# Side-chain requirements of a minibinder against ribosomal protein L11 methyltransferase

The target was bacterial ribosomal protein L11 methyltransferase, with the sequence: MKRWLVIELYIPKGFGDSVSNFLMEQGAAGIEELEGNSKWERLKTYFQQDGEEKKVLRNLHRYLKSLQKIIPGPPGPQMRTASILDQDWGENWKRFFKPVQVTPRFWVRPPWSKLRLKGDQKEIGITPGMAFGTGTHASTRLCIQALEERIKGKGLSVLDVGTGSGILSIVAAKLGAKEAMGIDIDERAVENARENVEKNRVSRMVKIKKGSIGILRKKFDVVIANIDFKSLRRMKRPLLNHLKKQGDLILSGILGDEQEKLCQHYLENGLLRWIKTHQEGEWICLTFKKVKQRGEKGERGKGKDVSPVPFGSIIDEDH

The starting design was a helical minibinder of 64 residues: MLEELKRVLRRAFEENSKFRYNREALDRAPDLSAVFLLFFIYLRRSGDPERAGELVEEVARILD

Computed backbone of the complex, before any changes:
Amino acid sequence: MKRWLVIELYIPKGFGDSVSNFLMEQGAAGIEELEGNSKWERLKTYFQQDGEEKKVLRNLHRYLKSLQKIIPGPPGPQMRTASILDQDWGENWKRFFKPVQVTPRFWVRPPWSKLRLKGDQKEIGITPGMAFGTGTHASTRLCIQALEERIKGKGLSVLDVGTGSGILSIVAAKLGAKEAMGIDIDERAVENARENVEKNRVSRMVKIKKGSIGILRKKFDVVIANIDFKSLRRMKRPLLNHLKKQGDLILSGILGDEQEKLCQHYLENGLLRWIKTHQEGEWICLTFKKVKQRGEKGERGKGKDVSPVPFGSIIDEDH
Amino acid sequence: MLEELKRVLRRAFEENSKFRYNREALDRAPDLSAVFLLFFIYLRRSGDPERAGELVEEVARILD
């Protein structure tokens, strides 16, 4: 049975590339950058144990000693080794991709697995992206929670901006949305989302279009965008233009320390009211409700709209 | 099968600016064991689980 020599290295900052090149010259099969700190880079590397591993270790030890001569201060480079068994990937690799519960009501599962659902639980036939851990991004889980709270079988229309895999559009349909539209500028994302929509048998409710939001003419009861902070700042007006009065706007793909700036930006015109923030680790999801249309009588356009919600009142709910 | 798997993984690895790998190690991988080692490193470090899941399904299609 094949074994792997696994080497973990703690390298002073700035020398990771040189060490990586050396490891490849020694025949490393792969190099994994782990999270370090302000002083250290951490590398993990793998060699097939074929009888040459003592030579590799000797050469690496010699290399690290020479590197130490140009690195000021202790401690210098450090090395830890382990031996692990290889896998029979032809027969066993699928079992590393198991169903993952992303909320109390939703499971995400690969197509080769089976899942016994309890009560009102639902499944989404999209393969989780990690063999271990959660299998989905925190911002996606937060968005699913927000949709669960908003839709509740109400037959609403949903716009999913930056749909990616289509997961949020599919969730909306499985929660009882009347219709969902997913849009993405990336052709590959659009193709993948359409495939997932068909596999999940929601094609009657979910349509996927390639393009930017500007190609759409209709308004939706819910608009959700799980994208980056910079894009969300830029897209305020387009997102609001596609949201019905009394509709919900759900924004994610942003960090907790970005909440203040994004909330100030979205609330400044008095068109939205902040409803809720969901958080998981460093990631957040913001939900707003549209309370006025732009240009509607009673909008603060006649006087200054210059009293944004005070900064403290938005954050007083636990950060 | 092996070469098609390498081609698919190479494309995915190159598309991910946050994933650092040695292209030569993938290109010279002698068997499925070495290819799957790199595949699982990518899955742990990709930073984009949904795109990683797409890759997993593509790998499954090649192997089926």

The site had two main regions. Binder helix 3 lay across target strands bearing Trp4, Glu32 and Tyr46 and reached an aromatic cluster formed by target Trp89, Trp93 and Phe97. Helix 4 ran from this cluster past the target's Thr127 loop to a polar surface around Arg188 and Asn192, while helices 1 and 2 met the margins.

All structures and binding outcomes described here were computed rather than measured. Each mutant carried one binder edit and was compared with the parent sequence, meaning the best design at that point.

## The periphery and the face of helix 4

The edit p.Glu24Gln neutralized a helix 2 glutamate that had no persistent contact with the target. Predicted binding was essentially unchanged. Gln24 found no lasting partner either, suggesting that the charge mattered little here, and the edit was not kept.

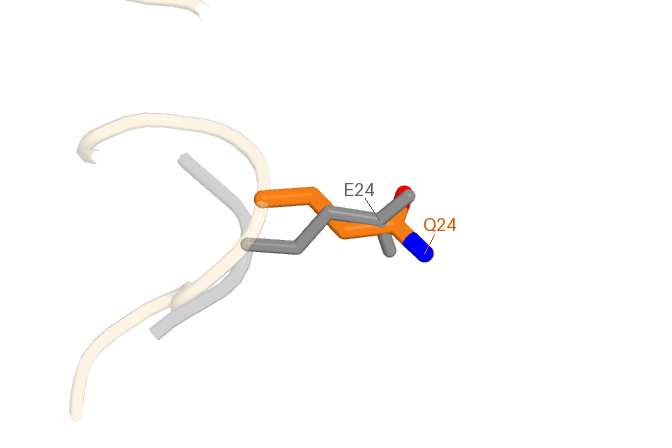
The p.Glu24Gln edit, with the old side chain gray and the new one orange; target residues, blue in the close-ups, are too distant to appear here. Throughout, dashed lines are the polar contacts of just the one model drawn; the text follows the consensus of the predictions, so the two can differ.

In helix 4, p.Ala52Ser added a hydroxyl to an alanine that rested against target Gly129. The mutant ranked level with the parent sequence and was set aside. Ser52 only grazed Gly129, while binder Leu43 gained contact with target Met130. Either small side chain apparently fitted beside this loop.

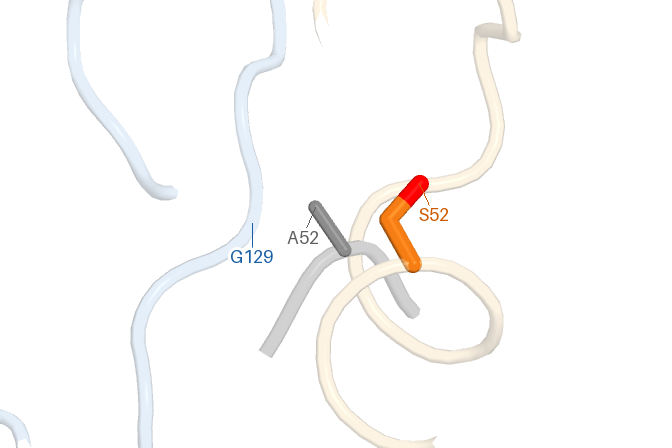
The p.Ala52Ser edit beside target Gly129.

The neighbouring edit, p.Gly53Ala, placed a methyl group where glycine had brushed target Thr127, Pro128 and Gly129. The modelled interface neither improved nor deteriorated, so glycine stayed. Ala53 lightly touched Thr127 and Gly129, and binder Ala52 lost its packing against Gly129. There seemed to be room for a methyl group but little to gain from it.

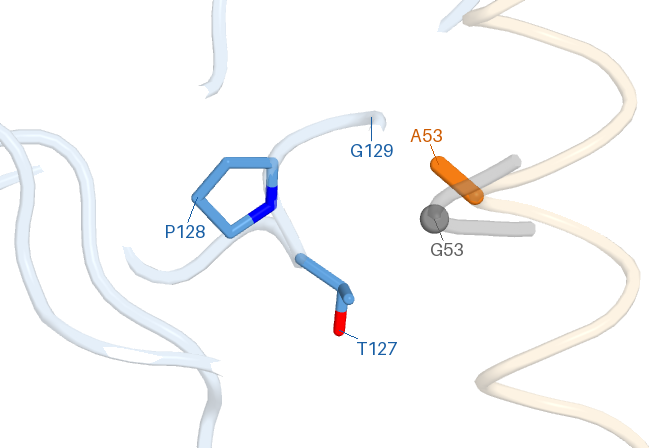
The p.Gly53Ala edit with target Thr127, Pro128 and Gly129.

Binder Glu54 lay against target Asn192 and hydrogen-bonded to it before p.Glu54Asn substituted a shorter, neutral side chain. This made no appreciable difference to predicted binding and was not adopted. Asn54 kept the packing without the hydrogen bond, which therefore appeared dispensable.

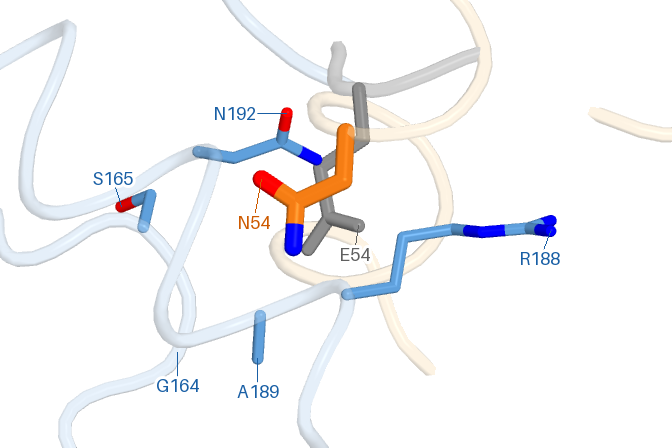
The p.Glu54Asn edit near target Arg188, Ala189 and Asn192.

## Helices 1 and 2 and the strand edge

The edit p.Phe13Leu exchanged an aromatic ring in helix 1, without steady target contact, for a smaller aliphatic group. The modelled interface improved, and this mutant became the parent sequence. Leu13 did not engage the target either, but binder Arg20 and Asn22 gained backbone-to-backbone hydrogen bonds with target Ile31 and Ala29, respectively. Binder Phe39 also reached target Phe97, although binder Ile41 left target Gly30. The benefit was probably indirect, perhaps arising from repacking within the binder.

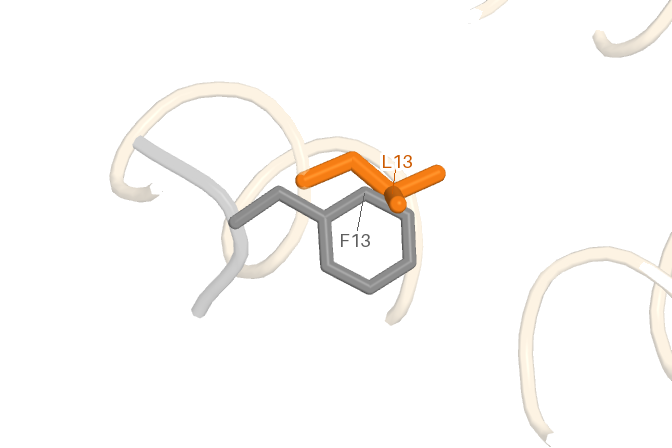
The p.Phe13Leu edit, with no target residue near enough to draw.

In helix 2, p.Asn22Phe replaced an asparagine that hydrogen-bonded to the backbone of target Ala28, besides pairing with and leaning against Ala29. Predicted binding was weaker, and asparagine was retained. Phe22 made only glancing contact with target Ile31. Binder Arg20 lost its hydrogen bonds to target Asn21 and Ile31, forming a salt bridge to Asp17 instead. A bulky ring unable to hydrogen-bond was probably a poor match for exposed backbone.

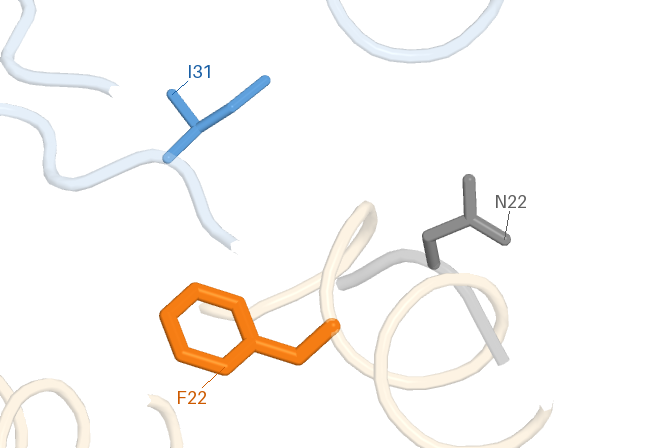
The p.Asn22Phe edit near target Ile31, with the old binder laid onto the new pose.

## The aromatic cluster and the polar surface

With p.Phe39Val, a small branched residue replaced a helix 3 ring that contacted target Phe97. By the model, the mutant was about as likely to bind as the parent sequence, which remained in place. Val39 had no stable target contact, and binder Leu43 also lost touch with Phe97. These contacts were apparently not essential.

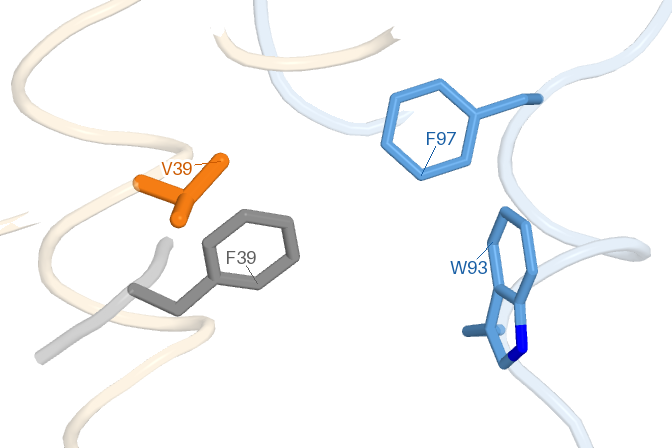
The p.Phe39Val edit with target Trp93 and Phe97.

The edit p.Glu54Gln removed the charge but preserved the length of a glutamate that now formed a salt bridge with target Arg188 as well as its hydrogen bond and packing with Asn192. The mutant ranked higher and was carried forward. Gln54 only skimmed target Arg188, Ala189 and Asn192, so the contacts did not explain the gain. Nor was neutrality alone a sufficient reason, since asparagine had brought no benefit in the earlier background.

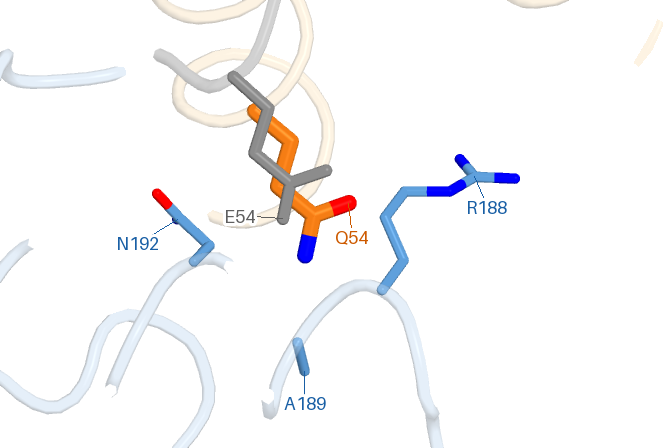
The p.Glu54Gln edit among target Arg188, Ala189 and Asn192.

Binder Phe36, in helix 3, sat against target Trp89 and Trp93; p.Phe36Met exchanged it for a flexible hydrophobic chain. The edit was predicted to strengthen binding and joined Leu13 and Gln54 in the parent sequence. Met36 retained only the Trp89 contact. Elsewhere, binder Tyr21 gained a hydrogen bond to target Asp17 and packing against Ser20 and Asn21, while binder Arg20 and Asn22 lost hydrogen bonds. Methionine may have allowed the binder to settle differently across the site.

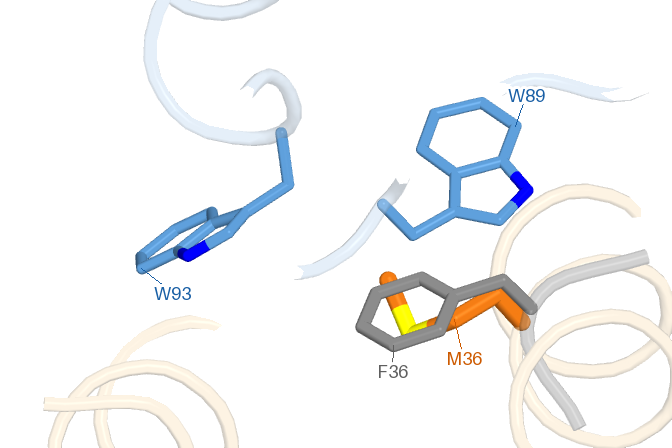
The p.Phe36Met edit beside target Trp89 and Trp93.

One helical turn along, p.Phe40Val shortened a residue nestled among target Trp89, Phe97 and Phe132. Predicted binding held steady, and the edit was not kept. Val40 still met Trp89 and Phe132, suggesting that a smaller hydrophobic group could supply enough packing without reaching Phe97.

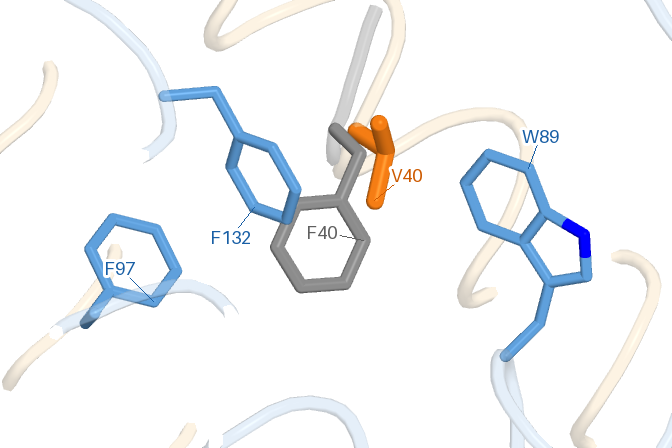
The p.Phe40Val edit with target Trp89, Phe97 and Phe132.

## The polar margins

The edit p.Tyr21Lys replaced the helix 2 tyrosine that hydrogen-bonded to target Asp17 and lay along Ser20, Asn21, Met24 and Ile31. The ranking scarcely moved, and tyrosine stayed. Lys21 formed a salt bridge with Asp17 and preserved the packing except at Ile31. Its long hydrocarbon stem and charged tip plausibly stood in for the ring and hydroxyl.

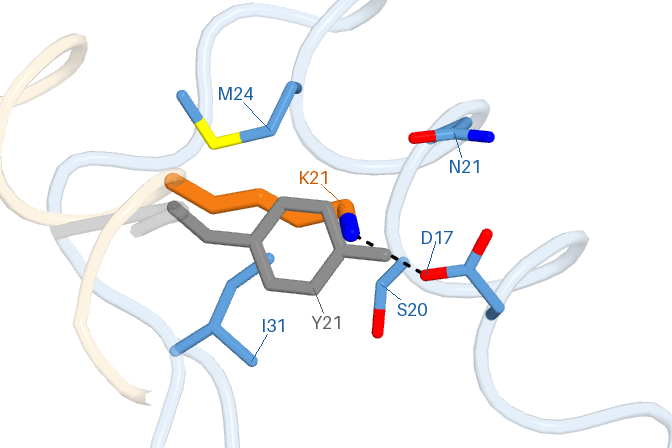
The p.Tyr21Lys edit with target Asp17, Ser20, Asn21, Met24 and Ile31.

Near the start of helix 4, p.Glu50Ala truncated a glutamate hydrogen-bonded to both the backbone and side chain of target Ser165. The modelled interface was no better or worse, leaving the parent sequence unchanged. Ala50 lost those bonds and merely brushed target Gly164. Surface hydrogen bonds compete with water, which may explain their small net value here.

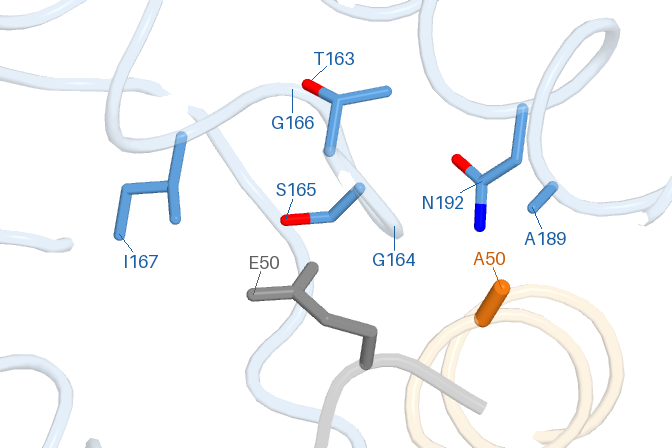
The p.Glu50Ala edit near target Thr163, Gly164, Ser165 and Ile167.

Binder Arg11, in helix 1, stood close to the similarly charged target Arg188 and was changed by p.Arg11Thr. The mutant ranked about the same and was not taken forward. Thr11 had no regular target partner, and binder Arg20 gained a salt bridge to target Glu33. Any repulsion between the arginines had probably been mild.

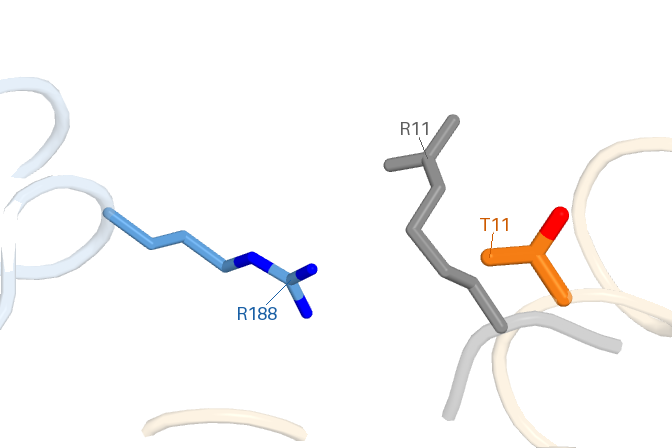
The p.Arg11Thr edit and target Arg188.

## Hydrogen bonds around the target strands

At the start of helix 3, p.Ser33Ile put a branched hydrophobic residue in place of a serine hydrogen-bonded to target Asp86. Predicted binding was far weaker, and the edit was rejected. The mutant could not be placed reliably on the target, so its contacts were uncertain. Loss of the hydroxyl, added bulk or both may have been responsible.

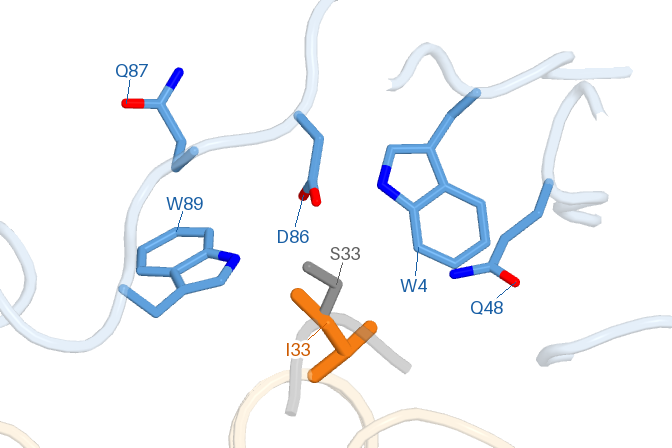
The p.Ser33Ile edit, laid onto the earlier design's pose, near target Trp4, Gln48, Asp86 and Trp89.

The edit p.Asn22Asp introduced a negative charge, with little change of shape, where asparagine now hydrogen-bonded to the backbone of target Ile31. The modelled interface deteriorated sharply, and the parent sequence was kept. Asp22 hardly reached Ile31, and binder Tyr21 exchanged its hydrogen bond with target Asp17 for one with Asn21. Like phenylalanine, aspartate lacks a side-chain hydrogen-bond donor, which suggested that the amide of asparagine mattered.

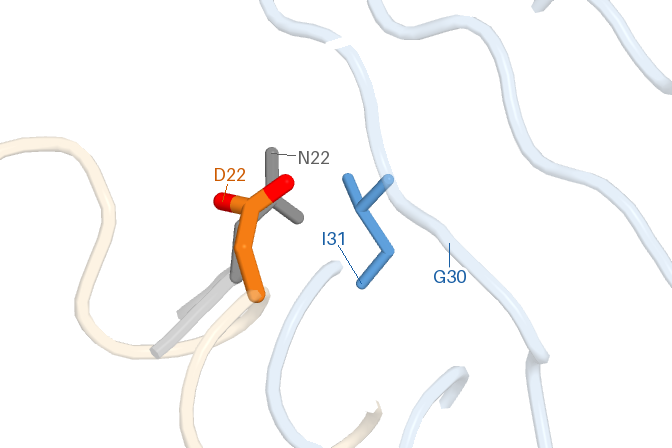
The p.Asn22Asp edit beside target Gly30 and Ile31.

With p.Ser33Thr, the binder kept a hydroxyl at the position that hydrogen-bonded to target Asp86 and gained a methyl group. By the model, this mutant was much less likely to bind, and it was discarded. No dependable binding geometry emerged. Because threonine and isoleucine both branch at the beta carbon, crowding or disturbance of the helix start was a likelier shared cause than hydroxyl loss.

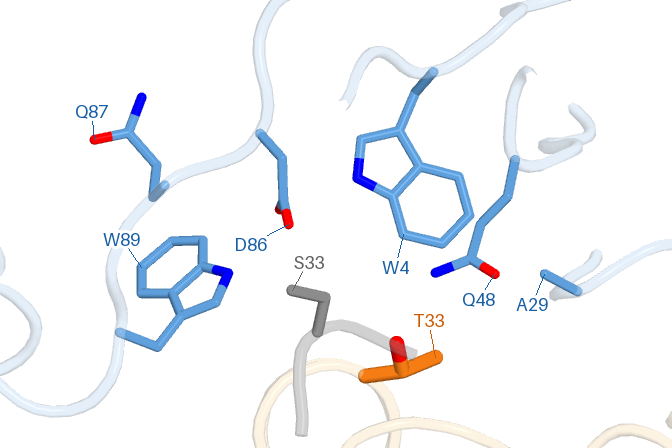
The p.Ser33Thr edit, laid onto the earlier design's pose, near target Trp4, Ala29, Gln48, Asp86 and Trp89.

## The interface as a whole

The best design combined p.Phe13Leu, p.Phe36Met and p.Glu54Gln. It ranked far higher than the starting design, and its interface was predicted with confidence.

Its sequence was: MLEELKRVLRRALEENSKFRYNREALDRAPDLSAVMLLFFIYLRRSGDPERAGQLVEEVARILD

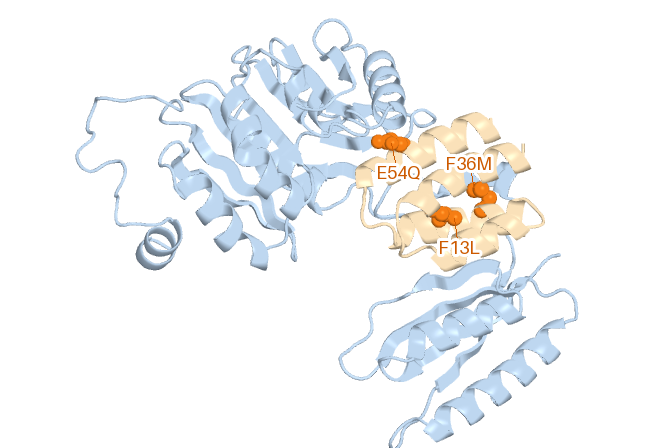
The final complex, with the target pale blue, the binder pale orange and side chains that differ from the start as orange spheres.

In this model, binder Leu37 and Ile41 covered the target strands around Tyr46, while binder Met36, Phe40, Val56, Ala60 and Leu63 met the aromatic cluster. Binder Asp31, Arg44, Glu57, Arg61 and Asp64 formed salt bridges with target Lys2, Glu32, Lys199, Glu195 and Lys94, respectively. Of these binder positions, only 36 and 40 were varied, so the roles of the others rested on the structure alone.

The predictions favored hydrophobic packing against the aromatic cluster, with methionine preferred to phenylalanine at binder position 36 and valine tolerated at 39 or 40. They also favored leucine at 13, away from the target, and glutamine at 54, and were indifferent to the substitutions tried at 11, 21, 24, 50, 52 and 53. Their strongest preferences were for two small polar binder residues: an unbranched serine at 33, facing target Asp86, and an asparagine at 22, able to donate a hydrogen bond to the target backbone. The changes to avoid were beta-branched side chains at 33 and an aromatic ring or negative charge at 22.